# Shaping a minibinder against a MOSC domain-containing protein

The starting design is a 91-residue minibinder that lays two helices against a MOSC domain-containing protein from Bacilli. All structures and binding effects described here are computed rather than measured, so they may be mistaken.

Target sequence: MEEPYLHKLFIEKAVPDVTDEVLERRWRGRIYKAEIEEKEWLSHSGLAGDIVEEKRQKREKALFAYPIKHYTYWQEENNDNSIDMGDVGENFSVLEMDEFSVCIGDTYKIGDAIIQVSGPCFRPEKRYCADAFALEMQKSGRTGWYFRVVEEGYIQSKSDMEMIDRPFPALSIAACNEAMYVNKDDLRLTYDLLSCELLSASWKNTLRKRLIQY

Starting binder sequence: GLEAVERQLRKVERRLAIYVKSLPVYEARAERYGDIPEDSDDDSPRAKAIRAYHREFGFEARETKSSLEEKITHLAILKEELREELERLRQ

A model of the two together, with the target as the first chain:
């Protein structure tokens, strides 16, 4: 039986640490996500090597998670075999998790840390993802999600993610995406989302703005 | 040993409880997306978009429910196996 699993772990680097001259020239002066296989410290602000997310609001977006199976989908939909894990800017490339099976407040133990689902990714940062592609992610509901860090600790790739709590089984990431992009008339769902204290405030503020326009 | 089996049993029981608690929600979601009427009188672009979205995700909702049911069955079996192992170790 397959369970939630962290397959690959990525952190952002400003300066590439590569010895291959061809790869160095390709990434020179660019920001990119580098795969990390060693243990890394996970603080409330995110991963220790990850230099982009230093603001206080980063706590609600400490880790960006993306289902690996979506890369197969994008390769097929766009006839583009060049997109691969890490390319939408995720920290966590995950197996056996998607927007239908993951809910707001879902809490996982991984390594020595405890992390909790805080909300869908609205869109990846522009340096990783063009606006047109971000719109396709939103339309398809293949947005991934963020975790906040509840308990700090060392983590590493190729680790089981043990689910230890699910306070809101009805508030899947897919339900969030439906309310935001598809069906604004579901007032019960919208109310439940806006009332959910574990759903990130920034995501809820975006939803409120859309409701005011109607 | 004994303590390892006890630890495994607690983990299995926790996951099983979470999955069982989730099942009615997954059932309701699968029903909501499962039989979207094709003959709706509302042909507005918005109504058509909602129906298309629900049809596509109806498949995913049913697959996710089926996966959860399989996990519940597997964990229930594993729970009984671990309980039997624990009984043997305590004798």
């Amino acid at each position: 039986m397959e369970e939630p699993y962290l397959h690959k772990l990525f952190i952002e680097k400003a300066v590439p640490d590569v010895t291959d001259e061809v790869l160095e020239r390709r990434w020179r002066g660019r920001i990119y996500k580098a795969e990390i296989e060693e243990k890394e410290w996970l603080s409330h602000s995110g991963l220790a090597g990850d230099i982009v997310e230093e603001k206080r609001q980063k706590r609600e977006k400490a880790l960006f998670a993306y289902p690996i199976k979506h890369y197969t989908y994008w390769q097929e939909e766009n006839n583009d075999n060049s997109i691969d894990m890490g390319d939408v800017g995720e920290n966590f490339s995950v197996l056996e998790m998607d927007e239908f099976s993951v809910c707001i407040g879902d809490t996982y133990k991984i390594g020595d840390a405890i992390i909790q689902v805080s909300g869908p990714c609205f869109r990846p940062e522009k340096r990783y993802c063009a606006d047109a592609f971000a719109l396709e992610m939103q339309k398809s509901g293949r947005t991934g999600w963020y975790f906040r860090v509840v308990e700090e600790g060392y983590i590493q790739s190729k680790s089981d993610m043990e689910m230890i709590d699910r306070p809101f089984p009805a508030l899947s990431i897919a339900a969030c995406n439906e309310a935001m992009y598809v069906n604004k008339d579901d007032l019960r769902l919208t109310y439940d989302l806006l009332s959910c204290e574990l759903l990130s405030a920034s995501w809820k503020n975006t939803l409120r703005k859309r409701l005011i326009q109607y | 040993g004994l303590e390892a089996v006890e630890r495994q049993l607690r983990k299995v029981e926790r996951r099983l409880a979470i999955y069982v608690k989730s099942l009615p929600v997954y059932e309701a979601r699968a029903e909501r997306y499962g039989d979207i009427p094709e003959d709706s009188d509302d042909d507005s672009p918005r109504a058509k978009a909602i129906r298309a979205y629900h049809r596509e995700f109806g498949f995913e909702a049913r697959e996710t429910k089926s996966s959860l049911e399989e996990k519940i069955t597997h964990l229930a079996i594993l729970k009984e196996e671990l309980r039997e192992e624990l009984e043997r170790l305590r004798q």

Helix 1 runs along the target's strand and loop from Glu162 to Ala170, with binder Ile18 resting on Met163, Ile164, Asp165 and Arg166. Helix 2 covers the target's loop residue Phe100 and reaches its helical residues Glu178 and Val182. Salt bridges link binder Arg14 to target Glu162, Arg15 to Glu3, and Arg46 to Asp185.

Every mutation is in the binder. Each design is compared with its parent, the best design up to that point, which stays in place unless a design ranks better.

## Design 1

Problem: What do Arg15Ile/Tyr19His in helix 1 and Phe57Leu in helix 2 do together?

Solution: Predicted affinity is about the same, so the parent stays. The salt bridge from Arg15 and the hydrogen bond from Tyr19, both to target Glu3, give way to marginal contacts, while Leu57 still rests on target Phe100. Binder Tyr26 switches its hydrogen bond from target Arg166 to the Phe100 backbone, and binder Arg29 loses its bond to that backbone. New packing by binder Ile50 and Glu56 may offset the losses, but the mutations cannot be judged separately.

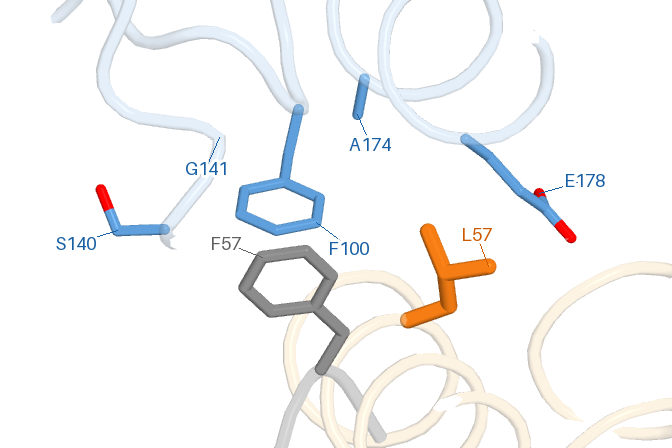
Phe57Leu beside target Phe100, Ala174 and Glu178, with the old side chain gray, the new one orange and target residues blue. Dashes in these pictures mark polar contacts in a single prediction; some don't hold up in repeat predictions, and the text doesn't count them.

## Design 2

Problem: How does Glu60Ala, in helix 2, compare with the parent?

Solution: It ranks about level and is not kept. Glu60 lies against target Phe100, close to the like charge of target Asp98. Alanine removes that charge and still touches the ring. Any relief from repulsion appears small, or is balanced by the loss of side-chain surface.

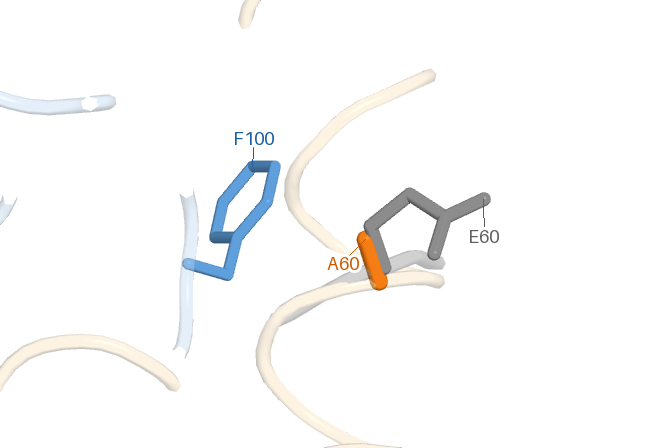
Glu60Ala next to target Phe100.

## Design 3

Problem: What follows from Ser22Thr, in helix 1?

Solution: The mutation is predicted to boost binding, and this design becomes the parent. Both serine and threonine hydrogen-bond to target Arg166, so the contacts alone do not explain the gain. Threonine's extra methyl group may fill a little space or steady the hydroxyl.

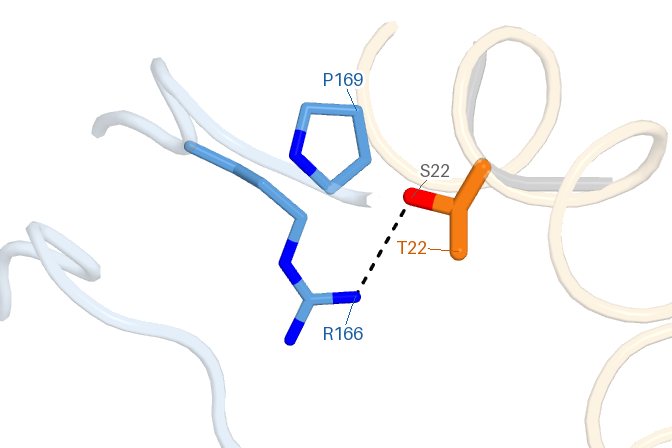
Ser22Thr with target Arg166 and Pro169.

## Design 4

Problem: What is the effect of Lys21Ala, in helix 1?

Solution: Predicted affinity is far lower. In the parent, Lys21 lies against target Pro169, whereas the variant has no reliable docked position. Lysine offers a long hydrocarbon stem as well as a charge, and alanine may simply be too short to reach this loop.

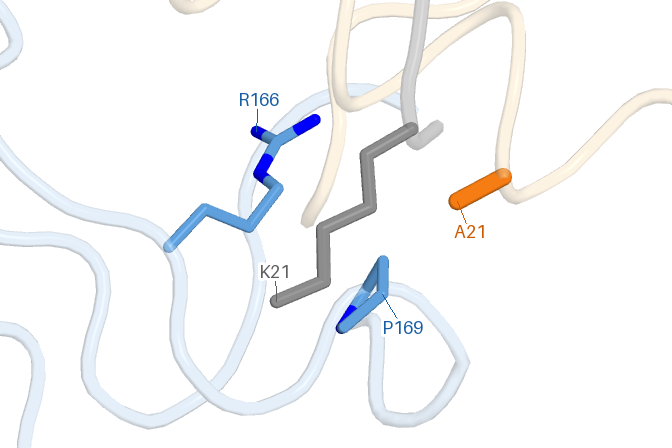
Lys21Ala laid onto the parent's pose, near target Arg166 and Pro169.

## Design 5

Problem: How does Arg15Thr/Ala61Lys/Lys71Arg, spanning both helices, fare?

Solution: It ranks far worse. The parent's Arg15 pairs with target Glu3, Ala61 sits against target Phe100, and Lys71 touches target Met1. The variant cannot be placed with confidence. A long, charged lysine could crowd Phe100, and threonine cannot form the salt bridge, but no single mutation can be blamed.

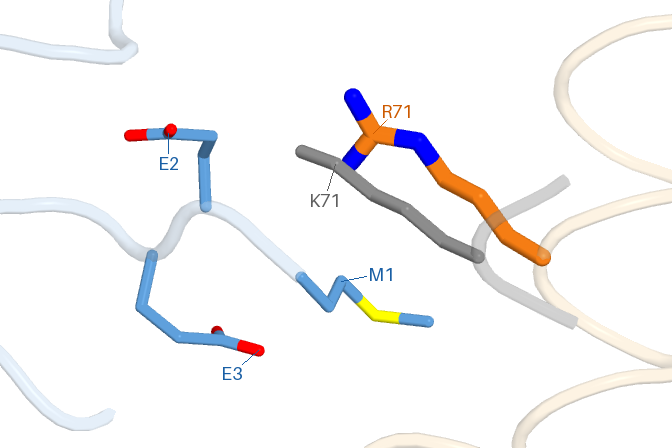
Lys71Arg beside target Met1, Glu2 and Glu3.

## Design 6

Problem: What happens with Arg29Phe, in helix 1?

Solution: This mutation is predicted to diminish binding and is set aside. Arg29 leans on target Phe100 and hydrogen-bonds to its backbone, while Phe29 only grazes target Ala170. The ring finds little to pack against, though these contacts do not establish whether the cost comes from losing arginine or accommodating phenylalanine.

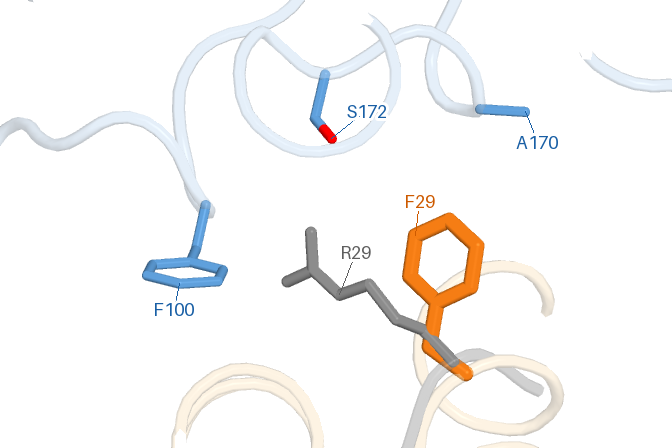
Arg29Phe among target Phe100, Ala170 and Ser172.

## Design 7

Problem: Where does Leu75Phe, in helix 2, rank?

Solution: It ranks far worse than the parent. Leu75 touches Met1 at the start of the target chain, and with phenylalanine the model finds no convincing arrangement of the complex. Both residues are hydrophobic, so shape is the likelier issue: a rigid ring may disturb this contact or the packing between the binder's helices.

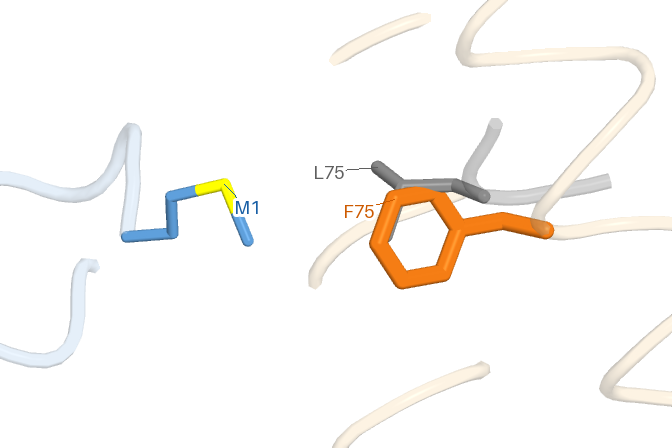
Leu75Phe near target Met1.

## Design 8

Problem: What does Glu60Pro, in helix 2, do?

Solution: Predicted affinity is much lower. In this parent, Glu60 forms a salt bridge with target Lys69 and rests on Phe100, whereas proline only brushes Lys69. The binder shifts, bringing its Phe59 against target His70 and Phe100, but losing the hydrogen bonds from Arg29 to the Phe100 backbone and from Tyr33 to target Glu178.

Alanine was tolerated here in design 2, which points to proline itself. Lacking a backbone amide hydrogen, it probably distorts the helix.

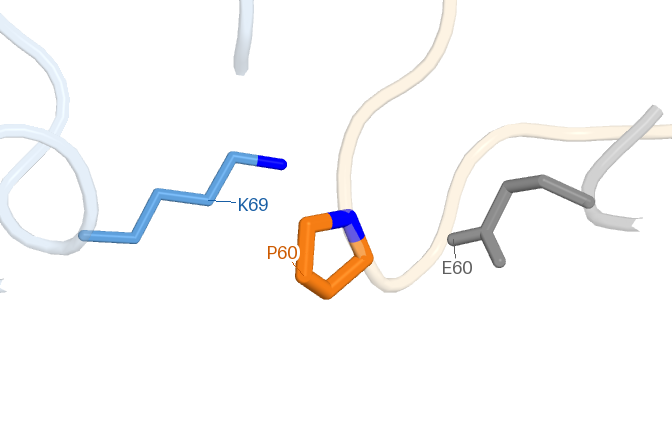
Glu60Pro and target Lys69, with the parent binder laid onto the new pose.

## Design 9

Problem: How does Arg29His, in helix 1, affect the ranking?

Solution: The ranking is essentially unchanged, and the parent remains. Histidine gives up arginine's contacts with target Phe100 and makes no lasting ones of its own. Meanwhile, binder Thr22 packs against target Arg166, and binder Tyr53 hydrogen-bonds to the backbone of target Ala174. Arg29's hydrogen bond thus seems dispensable, and its loss alone is unlikely to explain design 6.

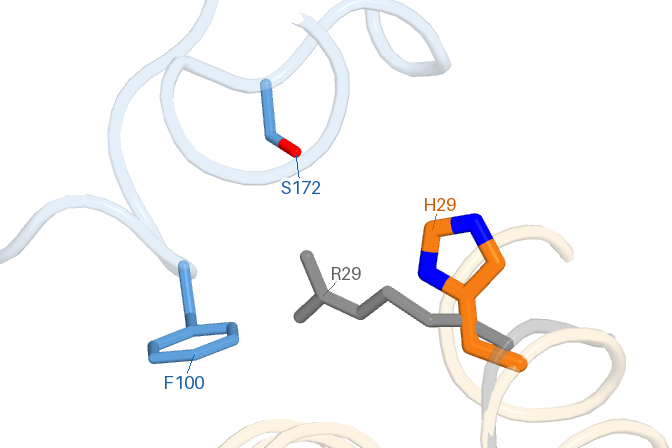
Arg29His with target Phe100 and Ser172.

## Design 10

Problem: What comes of Lys11Asn/Arg14Leu in helix 1, combined with Tyr53Ile in helix 2?

Solution: The combination is predicted to diminish binding sharply. In the parent, Lys11 and Arg14 both form salt bridges with target Glu162, and Tyr53 lies across target Glu178 and Val182. The variant has no dependable pose. It removes the positive charges facing Glu162 along with a broad aromatic surface, and either loss, or both, could be responsible.

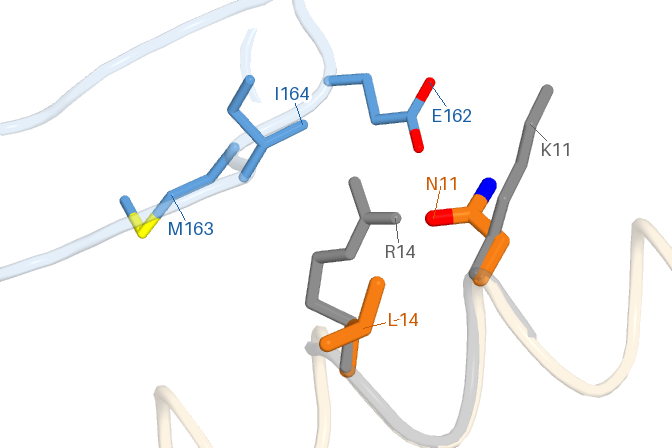
Arg14Leu and Lys11Asn laid onto the parent's pose, beside target Glu162, Met163 and Ile164.

## Design 11

Problem: What is the result of Thr22Trp, in helix 1?

Solution: The design ranks far worse. Threonine hydrogen-bonds to target Arg166, but with tryptophan the binder's placement becomes uncertain. Since serine and threonine both fit, a plausible reading is that the space beside this loop cannot hold a bulky double ring.

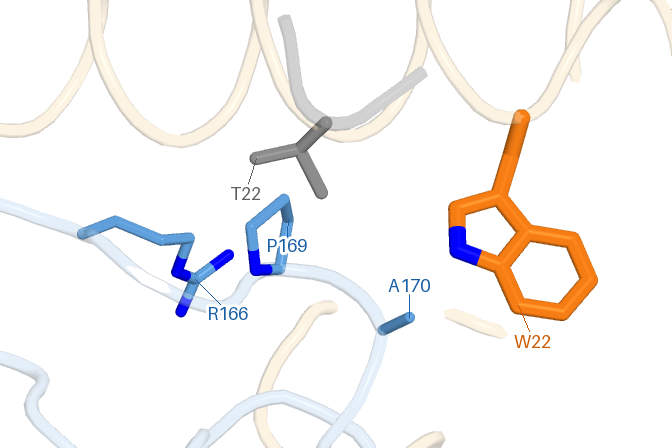
Thr22Trp laid onto the parent's pose, by target Arg166, Pro169 and Ala170.

## Design 12

Problem: How does the binder respond to Ile18Arg, in helix 1?

Solution: Its predicted affinity is far lower. Ile18 nestles against the target from Met163 to Arg166, and the arginine variant yields no trustworthy complex. This spot probably needs a closely fitting nonpolar group, which a long, charged side chain does not supply despite the nearby Asp165.

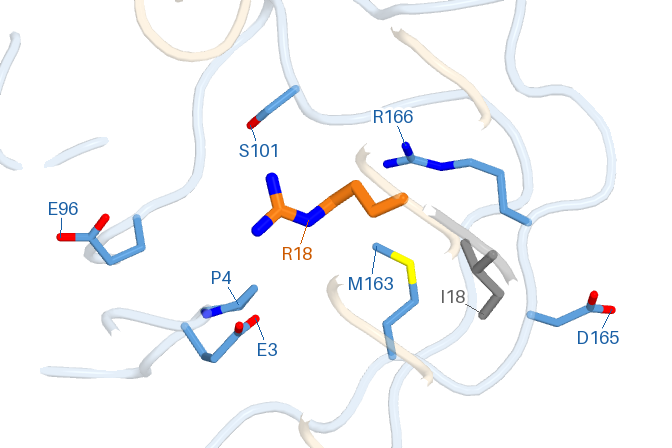
Ile18Arg laid onto the parent's pose, with target residues including Met163, Asp165 and Arg166.

## Design 13

Problem: What does Glu56Lys, in helix 2, change?

Solution: The design ranks worse, so the parent holds. Glu56 forms a salt bridge with target Arg142, while lysine only skims Lys139, Ser140 and Arg142. Binder Ile50 also loses its packing on target Val182, and binder His54 its hydrogen bond to target Glu178. Reversing the charge beside a positive patch likely loosens this stretch of the helix.

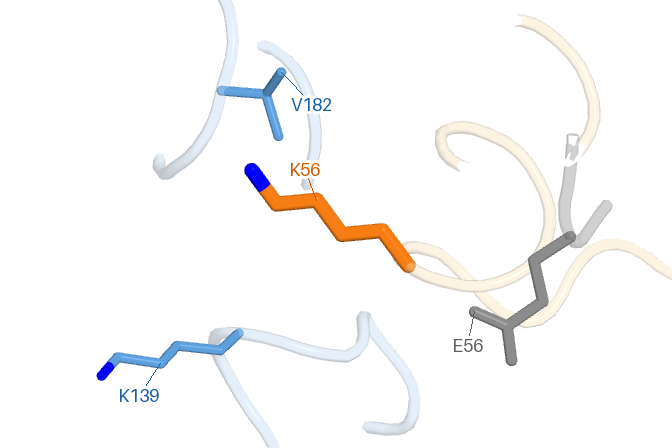
Glu56Lys with target Lys139 and Val182, the parent binder laid onto the new pose.

## Design 14

Problem: How do Arg29Phe/Tyr33Asn in helix 1 and Thr64Ile in helix 2 perform together?

Solution: Predicted affinity is higher, and all three mutations pass into the new parent. Phe29 again only grazes target Ala170, and Asn33 gives up tyrosine's contacts with target Phe100 and Glu178. Where Thr64 hardly reached Phe100, Ile64 packs against both it and Ser101. Binder Glu56 also settles on Phe100, Tyr53 bonds to the backbone of target Ala174, and Thr22 trades its hydrogen bond with target Arg166 for packing.

Better nonpolar coverage of Phe100 is a reasonable explanation, but neither Thr64Ile nor Tyr33Asn is tested alone. Arg29Phe alone ranked worse, so its effect is either outweighed or altered by the others.

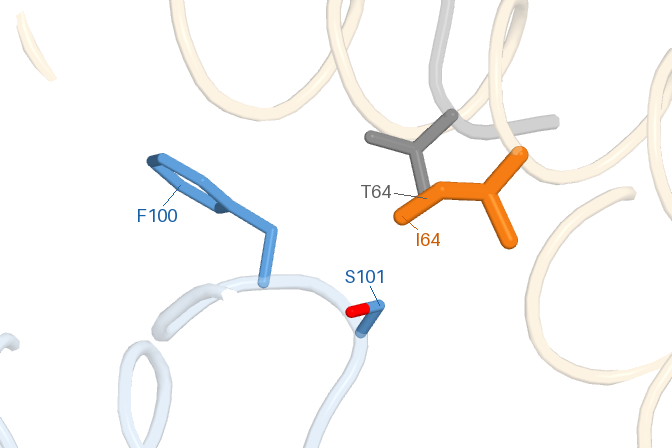
Thr64Ile beside target Phe100 and Ser101.

## Design 15

Problem: What does Phe57Leu, in helix 2, do on its own in this parent?

Solution: It is predicted to boost binding and is carried forward. Phe57 touches target Phe100 and Ala174. Leucine keeps only the Phe100 contact, but binder Tyr53 now reaches that ring too. The smaller side chain may let its neighbors fit more closely. Design 1 included this mutation without a net gain, so its value may depend on the surrounding sequence.

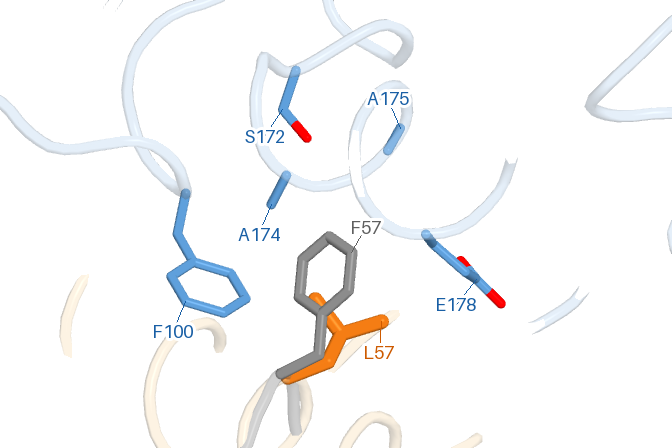
Phe57Leu with target Phe100, Ala174, Ala175 and Glu178.

## Design 16

Problem: How does Arg46Lys, in helix 2, compare?

Solution: Predicted affinity hardly moves, and the parent keeps its arginine. Either side chain forms a salt bridge with target Asp185, suggesting that this loop accepts a positive charge in either shape.

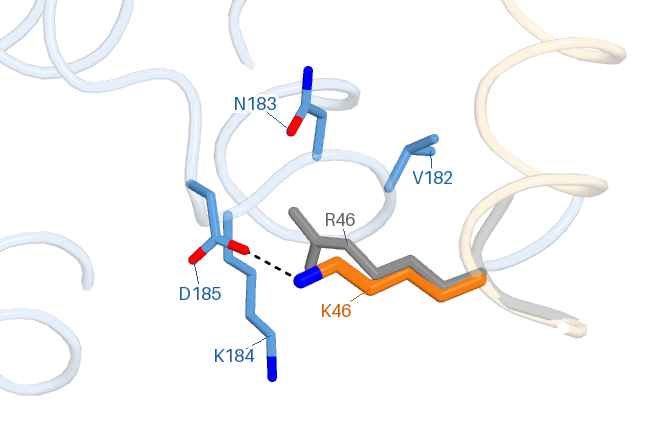
Arg46Lys near target Asn183, Lys184 and Asp185.

## Design 17

Problem: What is the outcome of Ile18Val, in helix 1?

Solution: The design ranks far worse. Isoleucine spans target Met163 to Arg166, while the valine variant cannot be docked with any certainty. Valine is also nonpolar and branched, but one carbon smaller. Together with design 12, this suggests that the site depends on exact fit as well as hydrophobicity.

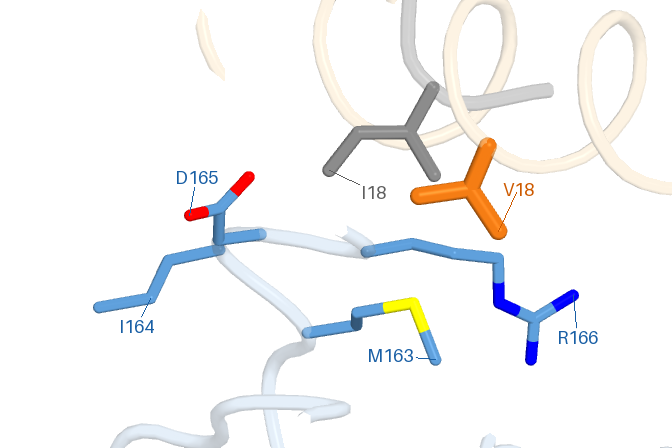
Ile18Val against target Met163, Ile164, Asp165 and Arg166.

## The final design and what the predictions favor

The best design overall is design 15, carrying Ser22Thr/Arg29Phe/Tyr33Asn/Phe57Leu/Thr64Ile. It ranks far better than the start, and its interface is modelled with confidence.

Final binder sequence: GLEAVERQLRKVERRLAIYVKTLPVYEAFAERNGDIPEDSDDDSPRAKAIRAYHRELGFEAREIKSSLEEKITHLAILKEELREELERLRQ

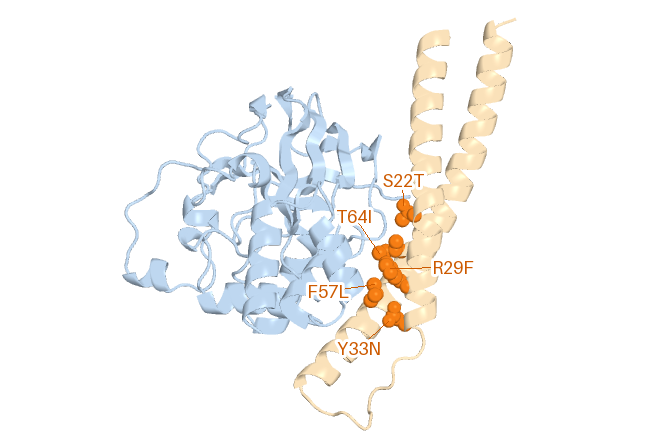
The final complex, with the target pale blue, the binder pale orange and side chains that differ from the start as orange spheres.

On helix 1, the predictions favor isoleucine at position 18 against target Met163 to Arg166, the long lysine at 21 by the following loop, and a small residue, preferably threonine, at 22. On helix 2, they favor close packing around target Phe100, supplied by Tyr53, Leu57 and Ile64, although only Leu57 is tested alone. Binder Arg29 and Tyr33 can be replaced in the right combination.

Around these patches, the predictions support complementary charge: glutamate at binder position 56, and arginine or lysine at 46 for target Asp185. Binder Lys11 and Arg14, facing target Glu162, are worth retaining, though the evidence comes from a combined mutation.

The predictions argue against valine or arginine at binder position 18, alanine at 21, tryptophan at 22, phenylalanine at 75, a positive charge at 56, and proline within the helix at 60.